Substitutions in a nanobody against a Providencia LysR protein

The target was a LysR substrate-binding domain-containing protein from Providencia, possibly just one domain of it: MALRRNDFKWNDNIHSTRICAERMGVVKRVDDTPYQRMNLLTPSSRPTVWETWQSRTGVNLQGNKRINFEHFYLCLQAALAGQGIAMASFLMVADEIKSGQLMAPEGFIEDGSAYYILAPKMLNTHSAGGIFMEWLIENVNQSLQLTQ

The starting binder was a nanobody (VHH): QVQLQESGGGLVQPGGSLRLSCAASGLVGAIFATGWFRQAPGKEREFVAMIKASDGSTDYADSVKGRFTISRDNGKNTVYLQMDSLKPEDTAVYYCAAPINYSRDLSSAEEYDSWGQGTQVTVSS

Here is the predicted structure of the unmutated complex.
């Protein structure tokens, strides 16, 4: 059993259950600095993340300096330190949003992808795996307090 | 999740002024815009004004331009609607609202996910 975003294809004998939509947004440290000229903190694993967001929102950041990091969590730490803006999944930064450490000056946008639970066999609602899956869905939604 | 609470409504004479407040709590860092809408008896909810968090840019319905001013207290999670030169036609329940999802058209009520309970404004001679 694994929790995955549907940004890759998995084989036909893996069962999937949709948990929630992905939401992506620009995040920065809470301060009065306008985000539009800040550095683009860019994970090496996702070099096109800024192009995707600019395409969907129409916001132009093409002239902004990019600072590359090996991992997203380094981008997040740099954003918390005020070194730039990061492109974040809402699920990954919900705690920092709640605590007031980060803000999303343009909010979060659904990108058409979603999070799924993957299992090697179909889970029914009466199995231990099926009961756990239903519990996980309820608790992810409650913990995020976003529903829908 | 975001919770919104309006205040400042009341009864006022034509030509008078009121200032409405919208206090936000909960997931306030996700609020990128705040809008005011109003609903008169027997009518549909209509757009009044909107302000963006990112740059403070604003938009107004034509019926209130020049009379109403939307503003925010920087970092205080409160948005204000100053209503001057009030007319009987402004009588309505006023709602503040916030989207969670990005939208290019923030004059439409359908784009707003969170709503306050509303505050009554009555303009009567």
């Amino acid at each position: 059993m694994a929790l995955r975003r549907n940004d890759f294809k998995w084989n036909d004998n893996i069962h999937s259950t949709r948990i929630c939509a992905e939401r992506m947004g620009v995040v920065k440290r809470v301060d009065d600095t306008p985000y539009q000229r800040m550095n683009l903190l860019t994970p090496s694993s996702r070099p096109t993340v800024w192009e995707t967001w600019q395409s969907r929102t129409g916001v132009n950041l093409q002239g902004n300096k990019r600072i590359n990091f090996e991992h997203f969590y380094l981008c997040l730490q740099a954003a918390l330190a005020g070194q730039g803006i990061a492109m974040a999944s809402f699920l990954m930064v919900a705690d920092e949003i709640k605590s007031g450490q980060l803000m999303a000056p343009e909010g979060f946008i659904e990108d058409g992808s979603a999070y799924y639970i993957l299992a090697p066999k179909m889970l029914n609602t009466h199995s231990a795996g099926g009961i756990f899956m239903e519990w996980l869905i309820e608790n992810v939604n409650q913990s995020l307090q976003l529903t829908q | 999740q975001v919770q919104l609470q309006e205040s400042g409504g009341g009864l006022v004479q034509p030509g008078g002024s009121l200032r409405l407040s919208c206090a936000a709590s909960g997931l306030v860092g996700a609020i990128f815009a705040t809008g005011w809408f109003r609903q008169a008896p027997g009518k549909e909810r209509e757009f009044v004004a909107m302000i963006k968090a990112s740059d403070g840019s604003t938009d107004y319905a034509d019926s209130v331009k020049g009379r109403f001013t939307i503003s925010r207290d920087n970092g205080k999670n409160t948005v204000y609607l100053q209503m001057d030169s009030l007319k009987p036609e402004d009588t309505a329940v006023y709602y503040c609202a916030a989207p969670i999802n990005y939208s290019r058209d923030l004059s439409s009520a359908e784009e707003y996910d969170s709503w306050g309970q509303g505050t009554q404004v009555t303009v009567s001679s």

The site lay mostly on target loops, including Gly100, the stretch from Leu102 to Glu110, Arg23 and Val30 to Asp32, with helices contributing residues such as Arg56, Thr57, Phe90, Ile97 and Lys98. The structures and binding effects here, however plausible, were all computed and not measured. Numbering runs sequentially along each chain, with no antibody scheme. Each design was made from the best one so far, the template. At the outset this was the starting nanobody, which could not be placed on the target with confidence.

The N101Q/R104Y variant's predicted affinity sank below the template's. Neither molecule had a reliable pose, so there were no contacts to explain the effect of these CDR3 substitutions, and both were dropped.

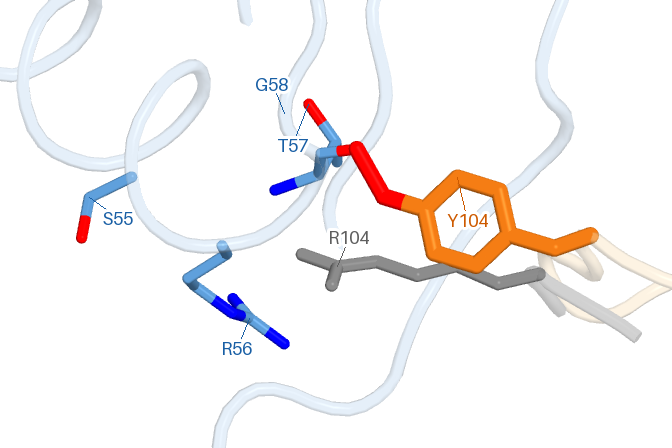
R104Y near target Ser55, Arg56, Thr57 and Gly58, with the old side chain gray, the new one orange and the target's residues blue. The close-ups each come from a single predicted structure, whose polar contacts are dashed; some don't hold up in repeat predictions, and the text doesn't count them.

On this prediction, G29Y/Y102F would make binding much stronger. The nanobody now took up a defined position. Its Tyr29, in CDR1, lay against target Val30, Gly100 and Met103 and made a main-chain hydrogen bond with Ala104. Its Phe102, in CDR3, rested on target Thr57, Glu106 and Ile109 and paired its backbone with that of Phe108. A ring at 29 supplies nonpolar surface that glycine lacks, and losing the hydroxyl at 102 may have eased burial, but the two effects could not be separated. This design became the template.

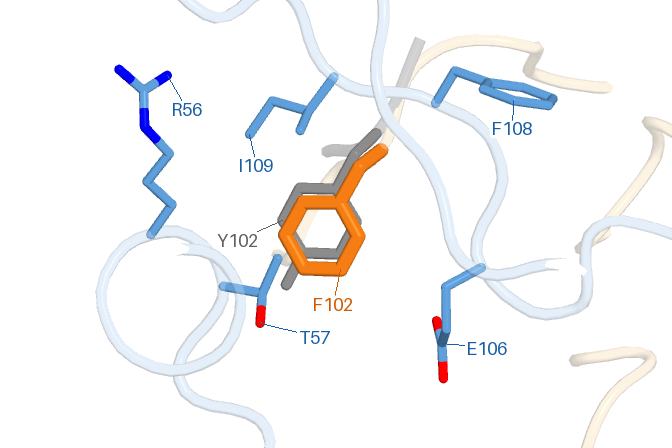
Y102F among target Arg56, Thr57, Glu106, Phe108 and Ile109.

The short version for L27K/S54T was likely much worse binding. Binder Leu27 had sat against target Phe90, Ile97 and Lys98, and binder Ser54, in CDR2, against target Tyr35. The variant had no dependable pose. A positive charge brought to hydrophobic side chains and another lysine was a plausible cause, though the added methyl at 54 may also have mattered.

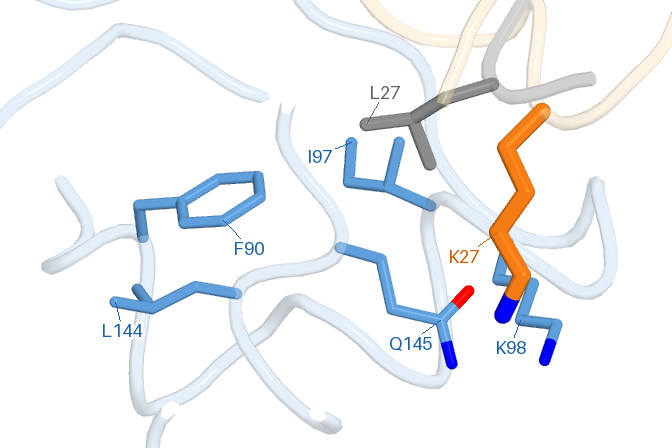
L27K laid onto the template's pose, beside target Phe90, Ile97 and Lys98.

With Y29L, computed affinity fell far below the template's. The binder's tyrosine had spanned target Val30, Gly100 and Met103, and with leucine the nanobody could no longer be placed reliably. Hydrophobicity alone was apparently insufficient here; the patch seemed to suit the reach and flat face of the ring.

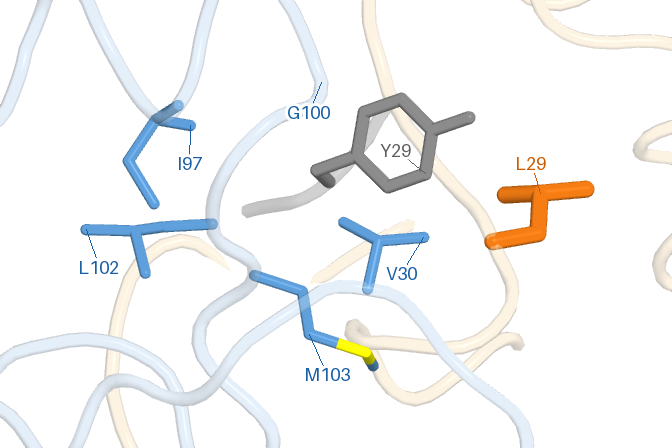
Y29L overlaid on the template's pose, with target Val30, Gly100 and Met103.

R104Y, this time alone, was predicted to weaken binding. Binder Arg104 had only grazed target Thr57 and Gly58, whereas the tyrosine leaned on Thr57 and hydrogen bonded to the backbone of target Arg56. Binder Ser54 also picked up target Pro105. However, binder Gln1 lost its main-chain hydrogen bond with target Gln145, and binder Ile100 came away from target Leu146. The closer local fit may have shifted the nanobody at the expense of other contacts, and arginine stayed.

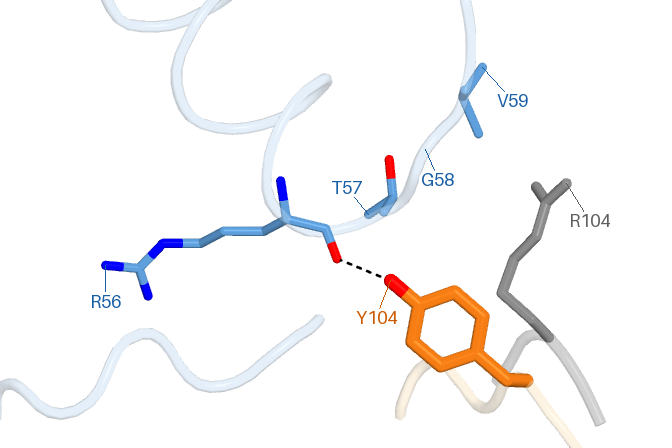
R104Y next to target Arg56, Thr57, Gly58 and Val59.

For S54P, the forecast was much poorer binding. The binder's serine had touched target Tyr35, and with proline no convincing pose remained. Proline removes both a hydroxyl and a backbone NH while restricting the main chain, any of which could have disturbed CDR2.

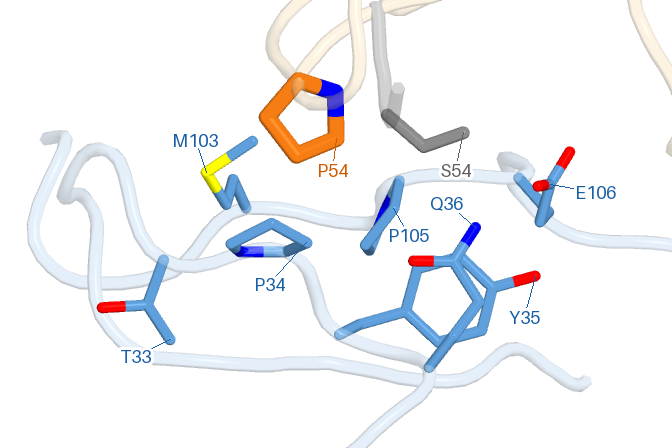
S54P near target Tyr35, Gln36, Pro105 and Glu106.

The I100T/R104L variant's expected affinity dropped far beneath the template's. Binder Ile100 had made a main-chain hydrogen bond with target Phe108 and contacted Leu146 and Thr147, while binder Arg104 skimmed target Thr57 and Gly58. The variant's position was uncertain. Threonine could in principle keep the backbone bond, so lost nonpolar bulk at 100 or a hydrophobic residue at the rim at 104 might have been responsible.

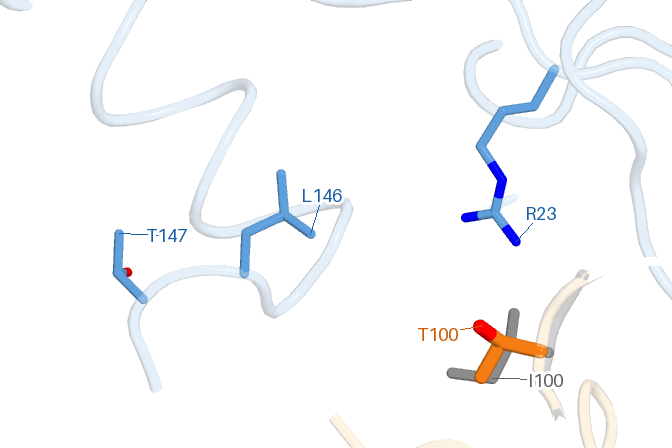
I100T with target Arg23, Leu146 and Thr147.

As modelled, A30G/D55S would make binding far weaker. Binder Ala30 had only brushed target Ile97, Ala104 and Gly107, and binder Asp55 had scarcely reached target Gln36, yet the defined pose disappeared. Such light contacts did not explain the loss. A glycine beside the binder's Tyr29 could have loosened CDR1, but that was conjecture.

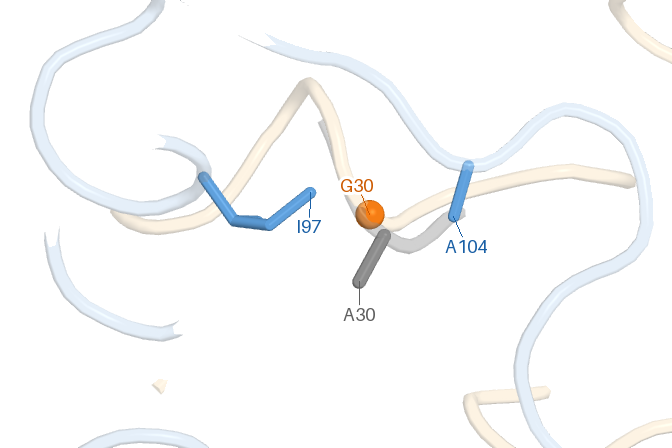
A30G facing target Ile97 and Ala104.

In brief, D55I/F102T meant much worse predicted binding. It removed the binder ring that had covered target Thr57, Glu106 and Ile109, and put a hydrophobic side chain at the fringe near target Gln36. No trustworthy pose emerged. Short, branched threonine was probably a poor substitute for that ring, although its share of the damage was not isolated.

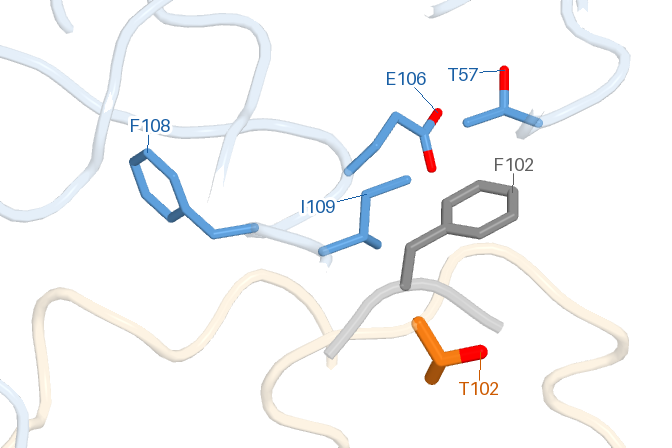
F102T against target Thr57, Glu106, Phe108 and Ile109.

The modelled affinity of F32S/F102S came in below the template's. Binder Phe32, in CDR1, had lain along target Pro105, Glu106 and Gly107, and serine kept only Glu106. Binder Ser102 lost target Thr57 but still met Glu106 and Ile109, adding a hydrogen bond to the Glu106 backbone. The salt bridge from binder Lys52 to target Glu106 went too, as did the contact of binder Ile100 with target Leu146. The pose thus survived without either ring, but one new hydrogen bond apparently did not repay the losses.

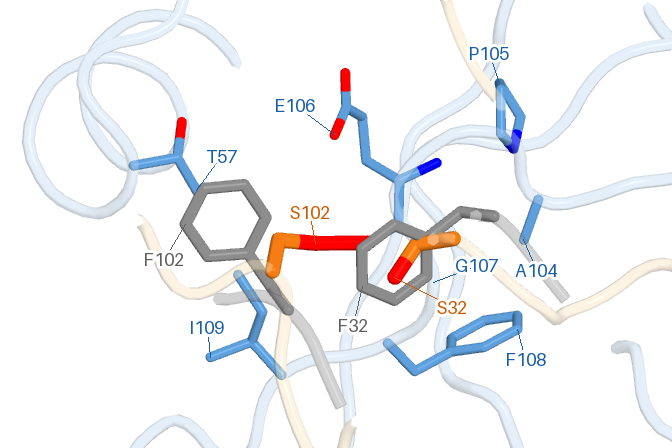
F32S/F102S beside target Thr57 and the stretch from Ala104 to Ile109.

By the calculation, F32H would strengthen binding. The binder's histidine covered the same target residues as the phenylalanine, Pro105, Glu106 and Gly107, while binder Ile100 lost its packing against target Leu146. The contacts alone did not account for the gain. Possibly a smaller, polar ring was better matched to a surface made partly of backbone and a glutamate. His32 joined Tyr29 and Phe102 in the template.

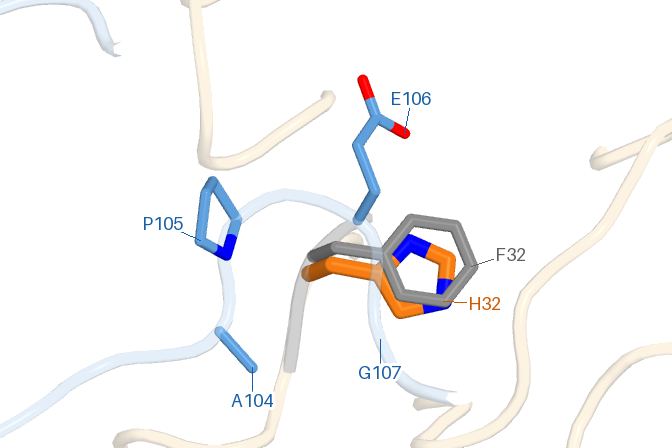
F32H alongside target Ala104, Pro105, Glu106 and Gly107.

The upshot of Y29A/A30V was much weaker expected binding. A pose persisted, but binder Ala29 made only glancing contact with target Ile97, Leu102, Met103 and Ala104, without the tyrosine's packing or its backbone hydrogen bond. Binder Val30, like the alanine before it, hardly engaged the target. Binder Leu27 lost target Phe90, though binder Ile100 gained target Thr147. This suggested that the ring at 29 had helped seat the CDR1 main chain, with the caveat that valine may also have displaced it.

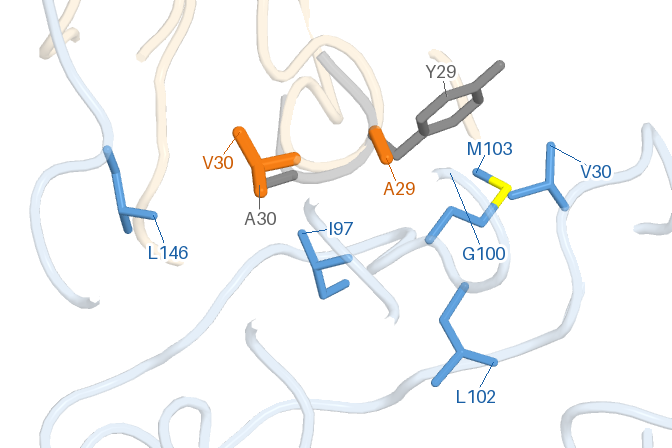
Y29A/A30V with target Val30, Ile97, Gly100, Leu102, Met103 and Leu146.

The I100W/N101I variant's predicted affinity lay far below the template's. Binder Ile100 had been backbone-bonded to target Phe108, and binder Asn101 had hydrogen bonded to target Arg23. The variant could not be positioned with any assurance. Tryptophan may have been too bulky beside the paired backbones, or beta-branched isoleucine may have strained the loop.

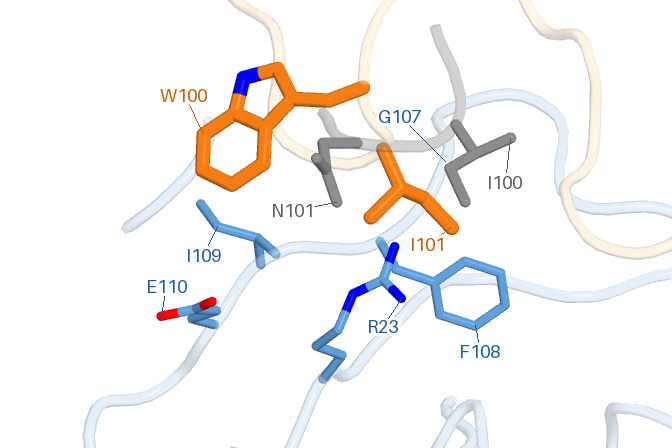
I100W/N101I laid onto the template's pose, near target Arg23 and Gly107 to Glu110.

Y29V/S54G would, on the prediction, weaken binding greatly. It removed the binder's ring from target Val30, Gly100 and Met103 and its serine from target Tyr35 and Pro105, leaving no settled pose. Glycine may have made CDR2 more flexible, but the result also fitted the earlier losses with leucine and alanine at 29.

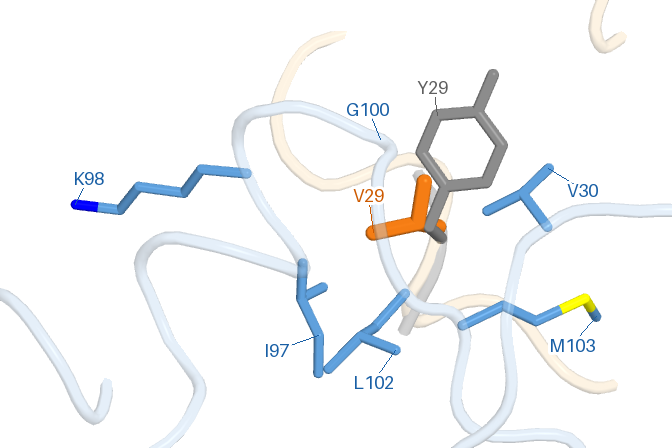
Y29V superimposed on the template's pose, by target Val30, Ile97, Gly100 and Met103.

The short answer for F102D was far worse computed binding. The binder's phenylalanine had rested on target Thr57, Glu106 and Ile109, and aspartate gave no credible pose. It offered little nonpolar surface and would have put a carboxylate next to target Glu106, so repulsion probably added to the lost packing.

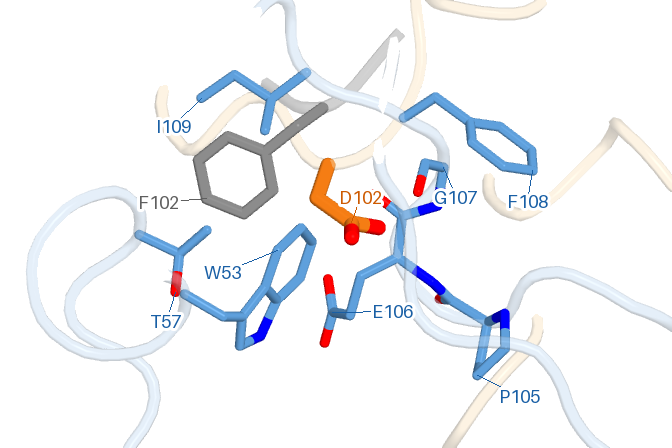
F102D placed on the template's pose, among target Trp53, Thr57, Glu106 and Ile109.

The N101L/S114Y variant's predicted affinity rose above the template's. Binder residue 101 gave up its hydrogen bond to target Arg23 and, as leucine, lay against target Glu110, presumably along the aliphatic part of that side chain. Binder residue 114, also in CDR3, made no persistent target contact as either serine or tyrosine. The visible change was therefore at 101, but an indirect effect of the tyrosine on loop shape could not be excluded. Both substitutions entered the template.

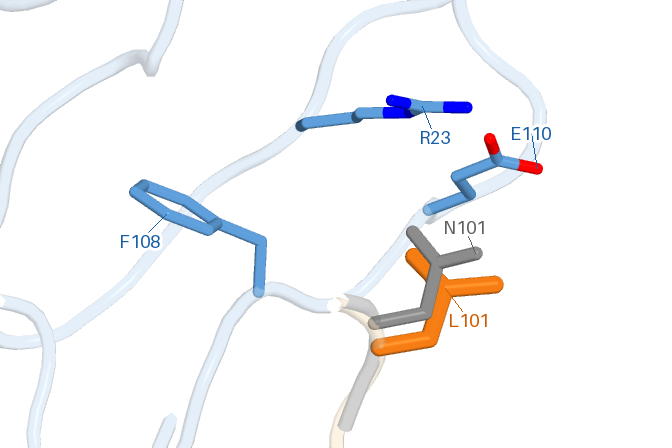
N101L with target Arg23, Phe108 and Glu110.

On this prediction, F102K would make binding far weaker. In the template, binder Phe102 now touched target Val59 as well as Thr57, Glu106 and Ile109, and with lysine the pose became unreliable. The nearby glutamate did not rescue a positive charge. Since aspartate had also fared badly, the spot seemed to favor nonpolar packing over charge of either sign.

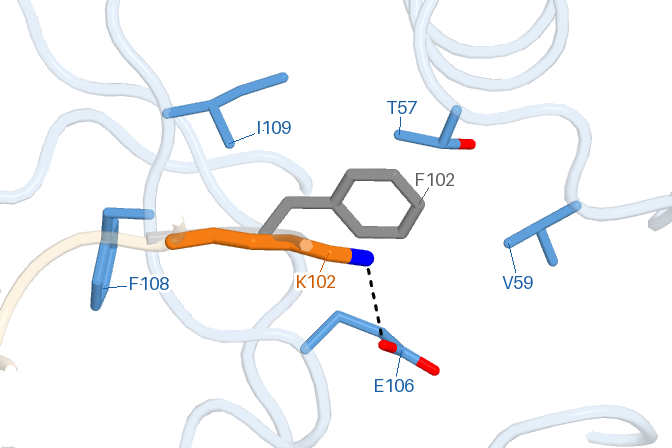
F102K beside target Thr57, Val59, Glu106, Phe108 and Ile109.

The best design overall carried G29Y/F32H/N101L/Y102F/S114Y and was predicted to bind far better than the start, with moderate confidence in its interface. Its sequence was: QVQLQESGGGLVQPGGSLRLSCAASGLVYAIHATGWFRQAPGKEREFVAMIKASDGSTDYADSVKGRFTISRDNGKNTVYLQMDSLKPEDTAVYYCAAPILFSRDLSSAEEYDYWGQGTQVTVSS

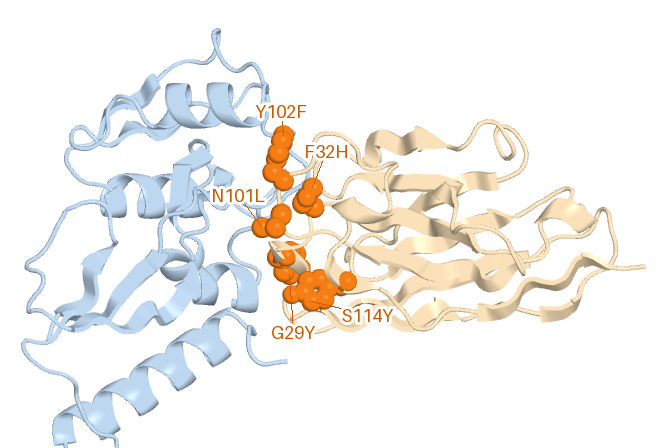
The whole final complex, with the target pale blue, the binder pale orange and the side chains that differ from the start as orange spheres.

The predictions favored a binder that gripped the target's loop from Gly100 to Glu110 with both CDR1 and CDR3, combining aromatic packing with main-chain hydrogen bonds from binder residue 29 to target Ala104 and from binder residues 100 and 102 to target Phe108. The clearest preferences were tyrosine at 29, over target Val30, Gly100 and Met103, and phenylalanine at 102, over target Thr57, Val59, Glu106 and Ile109. At binder position 32, a polar histidine ring did better than phenylalanine. Leucine at 101 and tyrosine at 114 were favored as a pair.

Around that core, the best model kept binder Leu27 on target Lys98, binder Ser54 on target Pro105, and binder Gln1 on target Gln145 and Gln148. Binder Lys52 and Lys76 formed salt bridges with target Glu106 and Asp32, respectively, and binder Arg104 reached the backbone of target Arg56 and Thr57. The predictions argued against aliphatic residues at binder position 29, charge at 102, proline at 54 and tyrosine at 104. Less firmly, since these came only in pairs, they also disfavored small polar residues at 32 or 102, lysine at 27, and replacing the binder's Ala30, Asp55 or Ile100.